# Side-chain substitutions in a nanobody against a Nocardia EthD domain protein

The target is an EthD domain-containing protein from Nocardia: MHLIVFSSPRAGMDEEYNTWYTEVHIPDMLEIPGVKSCTRLRAQPVGGQPPEFAYQADYDIDGDAGAVLKEIKDRSTDGRIRLSPSIDPAAMKVTVWESL

The starting nanobody, numbered sequentially along its chain: EVQLVESGGGVVQPGGSLRLSCAASGFTLSDYALYWYRQAAGIERELIASINKRGNTDYVDSVKGRFTISRDNSENTMYLQMNSLRAEDTGLYYCAKLDWDRDPERGTLTAELYWGQGTLVTVSS

All structures and binding outcomes here are computed predictions, with none measured experimentally.

## 1. R102L and L109M

What happens when the binder's CDR3 loop takes R102L and L109M together? The pair is predicted to strengthen binding greatly over the starting design.

Arg102 has no steady partner, whereas Leu102 rests against Leu69 in a target helix. Met109 keeps leucine's contact with target Leu69 and its backbone hydrogen bond to strand residue Val94, and adds side-chain contacts with Ile72, Lys73 and Val94. Covering more nonpolar surface probably helps, though neither substitution can be credited alone. Both carry forward, and this candidate becomes the reference, the design to beat.

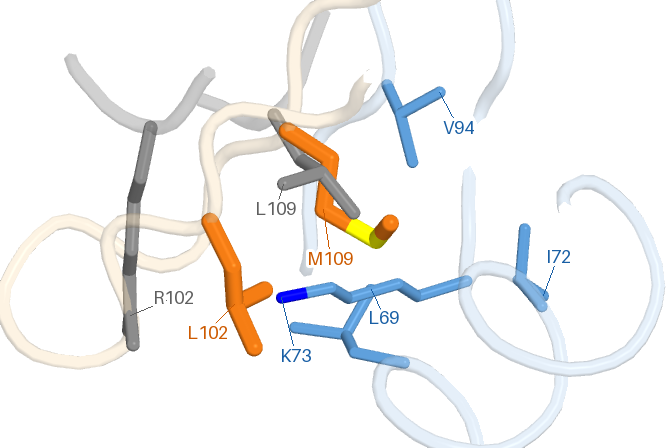
R102L and L109M, with old side chains gray, new ones orange, and target Leu69, Ile72, Lys73 and Val94 blue. In every panel, a dashed line is a polar contact in that particular model; some don't hold up in repeat predictions, and the text doesn't count them.

## 2. G107Y and M109E

How does CDR3 respond to G107Y with M109E? This candidate ranks far lower than the reference.

Tyr107 lies against target Val96, but the backbone hydrogen bond that Gly107 makes there is gone. Glu109 loses the bond to target Val94 and only grazes the strand. The pairing between the two backbones appears to come undone, and a carboxylate is probably a poor replacement for methionine among nonpolar groups.

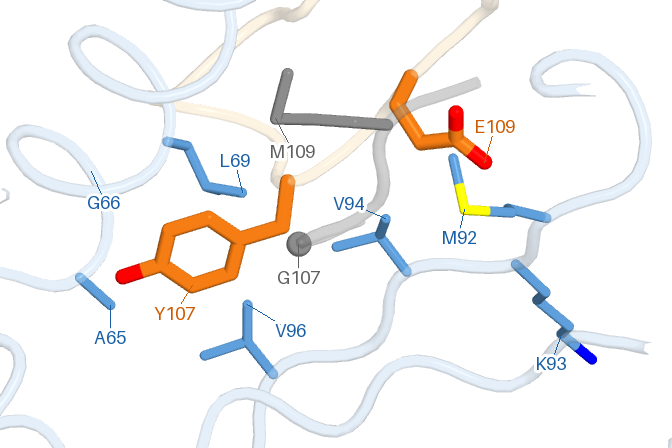
G107Y and M109E beside target Leu69, Met92, Lys93, Val94 and Val96.

## 3. Y32T and N52L

What about Y32T in CDR1 alongside N52L in CDR2? The result is a large predicted loss.

In the reference, binder Tyr32 meets target Thr77, and binder Asn52 sits against Gly79 just past the helix. The candidate cannot be placed reliably on the target, so its contacts are unknown. Threonine may be too short to stand in for the ring, but Leu52 could equally be responsible.

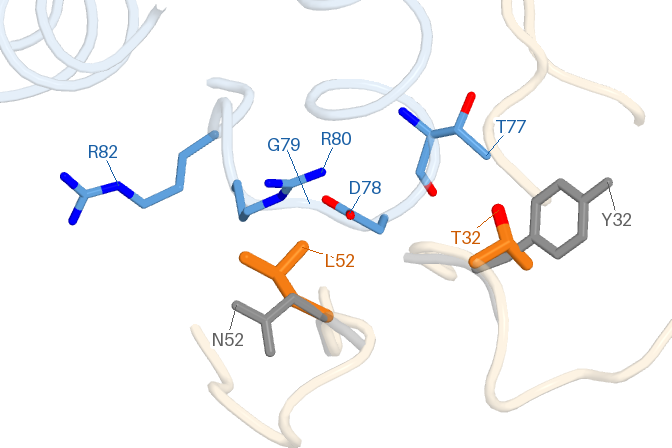
Y32T and N52L laid onto the reference pose, near target Thr77, Asp78 and Gly79.

## 4. Y32S and A111I

Where do Y32S in CDR1 and A111I in CDR3 leave the design? They are predicted to destabilize the complex severely.

Serine removes the ring that touches target Thr77, while isoleucine adds branched bulk where binder Ala111 meets target Pro89. A gap at one site or crowding at the other is plausible, but no dependable structure emerges to distinguish them.

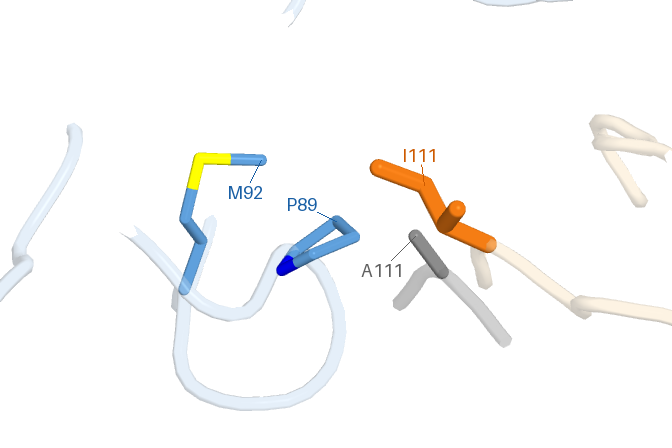
A111I overlaid on the reference pose, with target Pro89 and Met92.

## 5. Y32F

Does Y32F alone, which removes a hydroxyl from CDR1, make a difference? Predicted binding is essentially unchanged, and the reference keeps Tyr32.

Phe32 leans on target Thr77 just as tyrosine does. The hydroxyl therefore seems dispensable, with the ring supplying the contact.

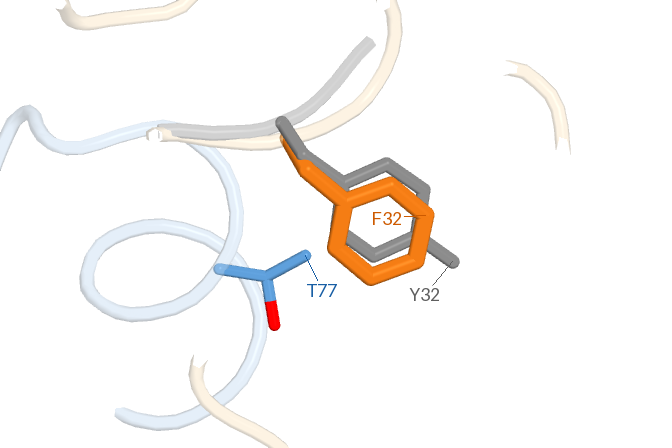
Y32F next to target Thr77.

## 6. W100E and M109N

What follows from putting W100E and M109N into CDR3? Binding is predicted to weaken sharply.

The reference lays Trp100 across target Lys73 and Ser76, and fits Met109 between the target's helix and strand. Glutamate might seem a natural partner for that lysine, yet the candidate has no trustworthy bound arrangement. The likely cost is nonpolar surface, which both substitutions remove.

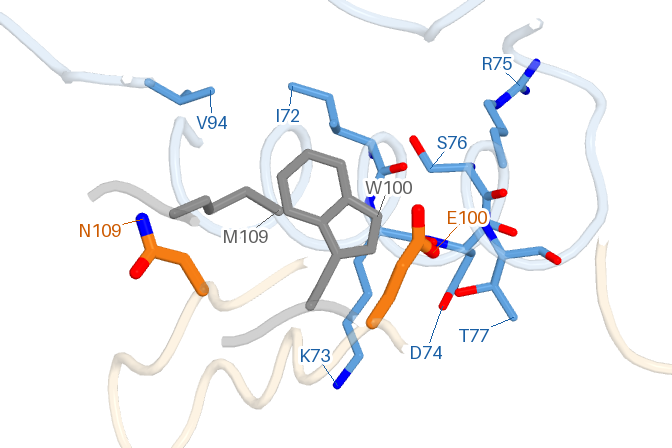
W100E and M109N placed on the reference pose, with target Ile72, Lys73, Ser76 and Val94.

## 7. W100D and L102W

What if W100D and L102W move the tryptophan along CDR3? The candidate ranks far below the reference.

It replaces both the indole lying on target Lys73 and Ser76 and the leucine touching target Leu69, and its own placement is uncertain. A tryptophan two positions along apparently cannot make up for aspartate at 100, and it may bring problems of its own.

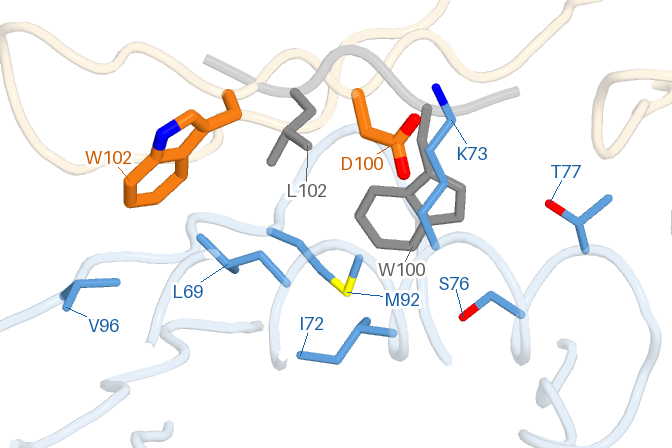
W100D and L102W with target Leu69, Lys73, Ser76 and Thr77.

## 8. N52W and M109E

How do N52W in CDR2 and M109E in CDR3 fare together? They bring a large predicted loss.

Trp52 extends beyond asparagine's contact with target Gly79 to reach Thr77, Asp78 and Arg82. Glu109 keeps the backbone bond to target Val94 and forms a salt bridge with Lys73, but gives up methionine's nonpolar contacts. The binder also shifts, breaking the backbone hydrogen bonds from its Ala33 to target Thr77 and its Lys53 to target Asp78. The new contacts, attractive as they look, seem not to repay what is lost.

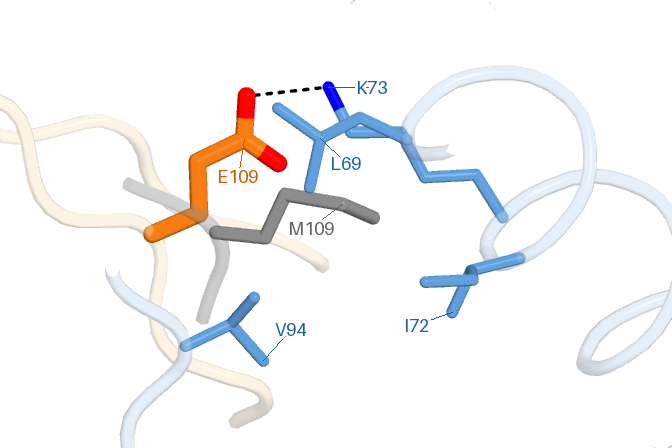
M109E among target Leu69, Ile72, Lys73 and Val94.

## 9. A33Y and A111M

What comes of enlarging two alanines, through A33Y in CDR1 and A111M in CDR3? The pair is predicted to destabilize the complex greatly.

Binder Ala33 sits against target Asp78 while hydrogen-bonding to the backbone of Thr77, and binder Ala111 adjoins target Pro89. Either site may lack room for so long a side chain, although without a credible model of the complex this remains conjecture.

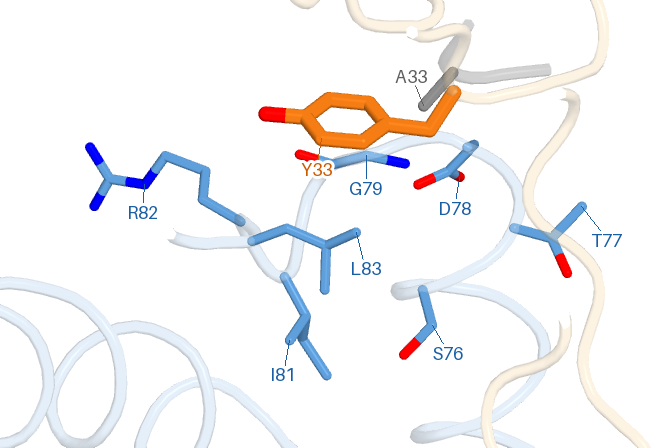
A33Y superimposed on the reference pose, near target Ser76, Thr77, Asp78 and Leu83.

## 10. D31I and L98D

Suppose D31I removes a charge from CDR1 while L98D adds one to CDR3: what then? Predicted binding weakens greatly.

Binder Asp31 only brushes target Thr77 and Asp78, whereas binder Leu98 is seated against Ser76 and Pro89. The candidate's contacts cannot be assigned. Burying a charge at 98 is the more obvious suspect, but the pair does not isolate it.

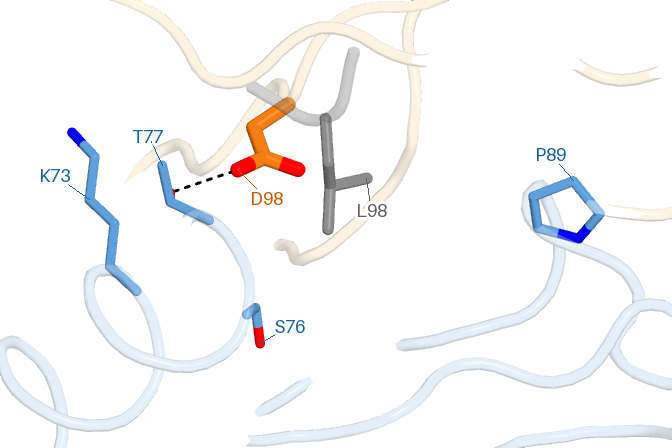
L98D with target Lys73, Ser76, Thr77 and Pro89.

## 11. M109G and A111L

What is the effect of redistributing bulk in CDR3 with M109G and A111L? This design ranks much lower than the reference.

Glycine deletes the side chain that touches target Leu69, Ile72, Lys73 and Val94, and may loosen the loop. Leucine needs more space than alanine beside target Pro89. Either could explain why the modelling settles on no clear binding mode.

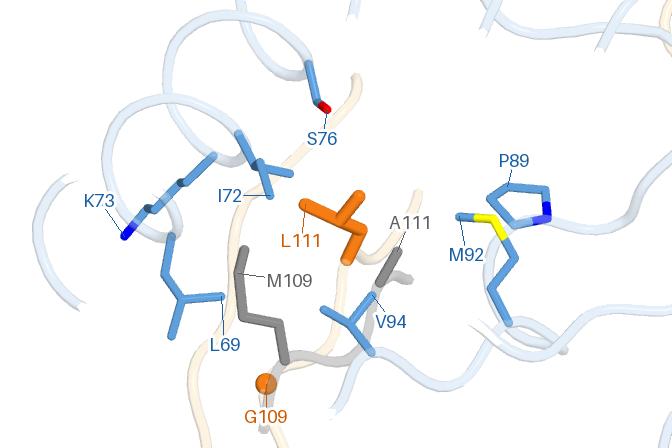
M109G and A111L mapped onto the reference pose, with target Leu69, Ile72, Pro89 and Val94.

## 12. Y35I

How does the single CDR1 substitution Y35I compare? It gives a predicted loss, clear though not severe.

Tyr35 rests on target Leu83, while the shorter Ile35 merely skims Pro89. The binder moves, and its Tyr37, Glu46 and Arg54 find polar partners in target Asp88, Arg10 and Asp78, respectively. However, binder Tyr32 and Ala33 let go of target Thr77, and binder Glu44 loses its salt bridge to Arg10. The ring probably helps support the reference's orientation.

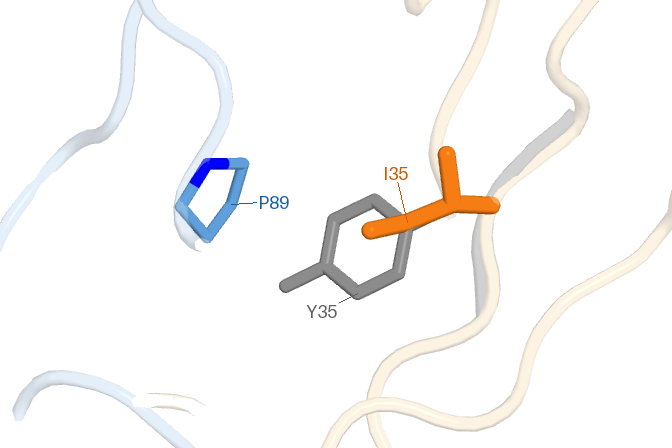
Y35I near target Pro89, with the old binder laid onto the new pose.

## 13. A33I

And what does A33I do by itself in CDR1? It is predicted to stabilize the complex greatly, and this candidate becomes the reference.

Ile33 presses its side chain against target Thr77, where alanine offered a backbone hydrogen bond. The binder repositions so that its Lys53 now bonds to the Thr77 backbone, and its framework Tyr37 hydrogen-bonds to target Arg10. Binder Tyr32, Tyr35 and Glu44 lose their respective contacts with Thr77, Leu83 and Arg10. The gain belongs to this one substitution, and may reflect both a snug fit against threonine's methyl group and the rearrangement around it.

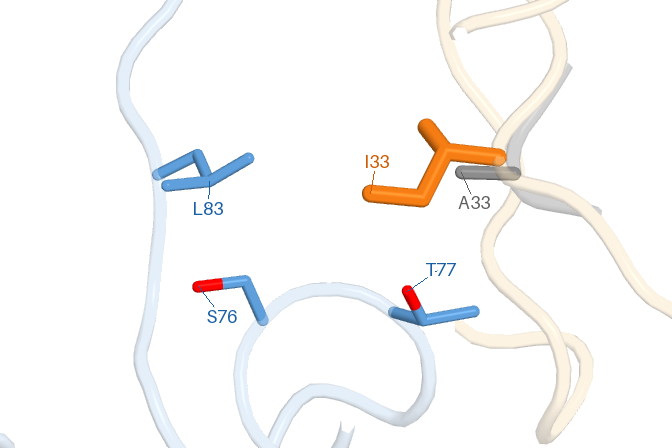
A33I with target Ser76, Thr77 and Leu83, the old binder overlaid on the new pose.

## 14. I33G and Y35F

Where does CDR1 stand with I33G and Y35F? The candidate ranks far lower than the new reference.

Glycine strips away the side chain that meets target Thr77. Phenylalanine removes the hydroxyl from binder Tyr35, which now lies against target Pro89. No reliable complex is obtained. Given the value of isoleucine over alanine, its removal is the likelier cause, though Y35F is not tested separately.

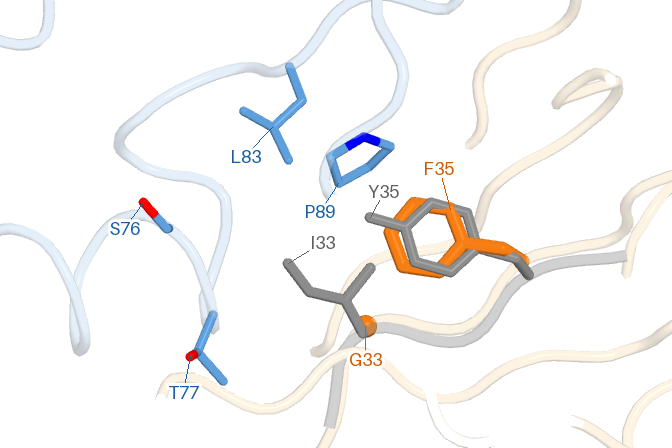
I33G and Y35F alongside target Ser76, Thr77, Leu83 and Pro89.

## 15. D31N and A111F

What do D31N in CDR1 and A111F in CDR3 produce? The outcome is a large predicted loss.

Binder residue 31 stays at the fringe of target Thr77. Phe111 turns alanine's glancing contacts into firm ones with target Pro89 and Met92, and also reaches Val94. Meanwhile binder Leu98 leaves Pro89, and the hydrogen bonds from binder Tyr37 to Arg10 and binder Trp100 to Thr77 disappear. The ring seems to win its place at the expense of other interactions.

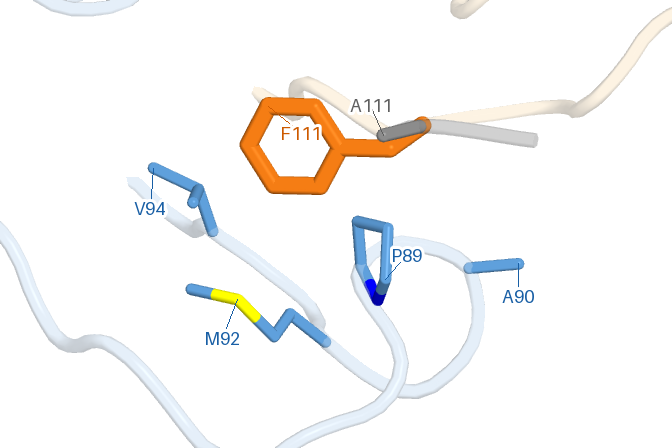
A111F among target Pro89, Ala90, Met92 and Val94.

## 16. M109L and T110S

What about two conservative CDR3 substitutions, M109L and T110S? Together they are predicted to strengthen binding, and both are kept.

In the reference, Met109 touches target Leu69, Ile72 and Val94. Leu109 exchanges Leu69 for Lys73 and preserves the backbone bond to Val94. Ser110 gives up threonine's contact with target Lys93 and lightly brushes Met92, while binder Leu102 gains target Lys70. These small exchanges do not clearly explain the gain. Since leucine is the starting residue at 109, they also caution against crediting methionine for the first candidate's result.

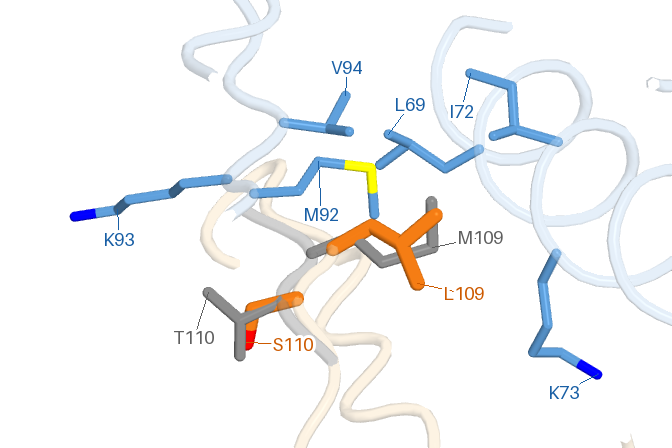
M109L and T110S with target Leu69, Ile72, Lys73, Met92, Lys93 and Val94.

## What this target wants from a binder

Candidate 16 is the best overall and ranks far higher than the start, from which it differs by A33I, R102L and T110S.

Its sequence is: EVQLVESGGGVVQPGGSLRLSCAASGFTLSDYILYWYRQAAGIERELIASINKRGNTDYVDSVKGRFTISRDNSENTMYLQMNSLRAEDTGLYYCAKLDWDLDPERGTLSAELYWGQGTLVTVSS

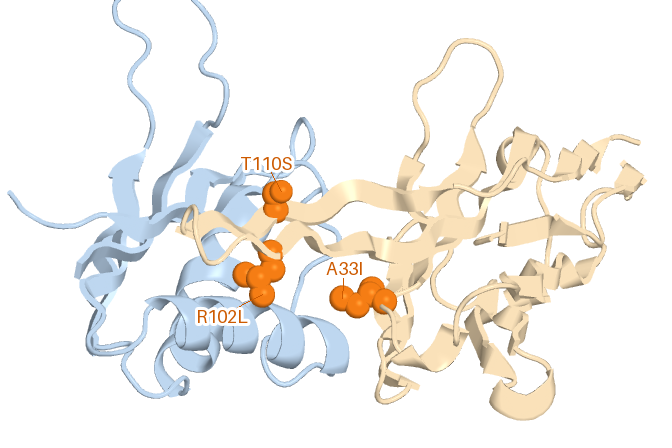
The whole final complex, with the target pale blue, the binder pale orange and the side chains changed by A33I, R102L and T110S as orange spheres.

The predictions favor nonpolar CDR3 side chains along the target helix from Leu69 to Thr77: tryptophan at 100, leucine at 102, and leucine or methionine at 109. Binder Leu98 covers target Pro89, while the backbones of binder Gly107 and Leu109 pair with the target strand at Val96 and Val94.

At the end of the helix, they favor isoleucine at binder position 33 against target Thr77, with binder Lys53 and Arg54 hydrogen-bonding to the backbone of Thr77 and Asp78. Binder Tyr37, Leu47 and Asp58 complete the modelled interface around target Arg10 and Pro85.

The predictions disfavor isoleucine at binder position 35. They also disfavor candidates with acidic residues at 98, 100 or 109, asparagine or glycine at 109, small polar residues at 32, glycine or tyrosine at 33, or added bulk at 52, 107 or 111, although all of that evidence comes from paired substitutions. An added contact is best judged together with the packing and hydrogen bonds it displaces.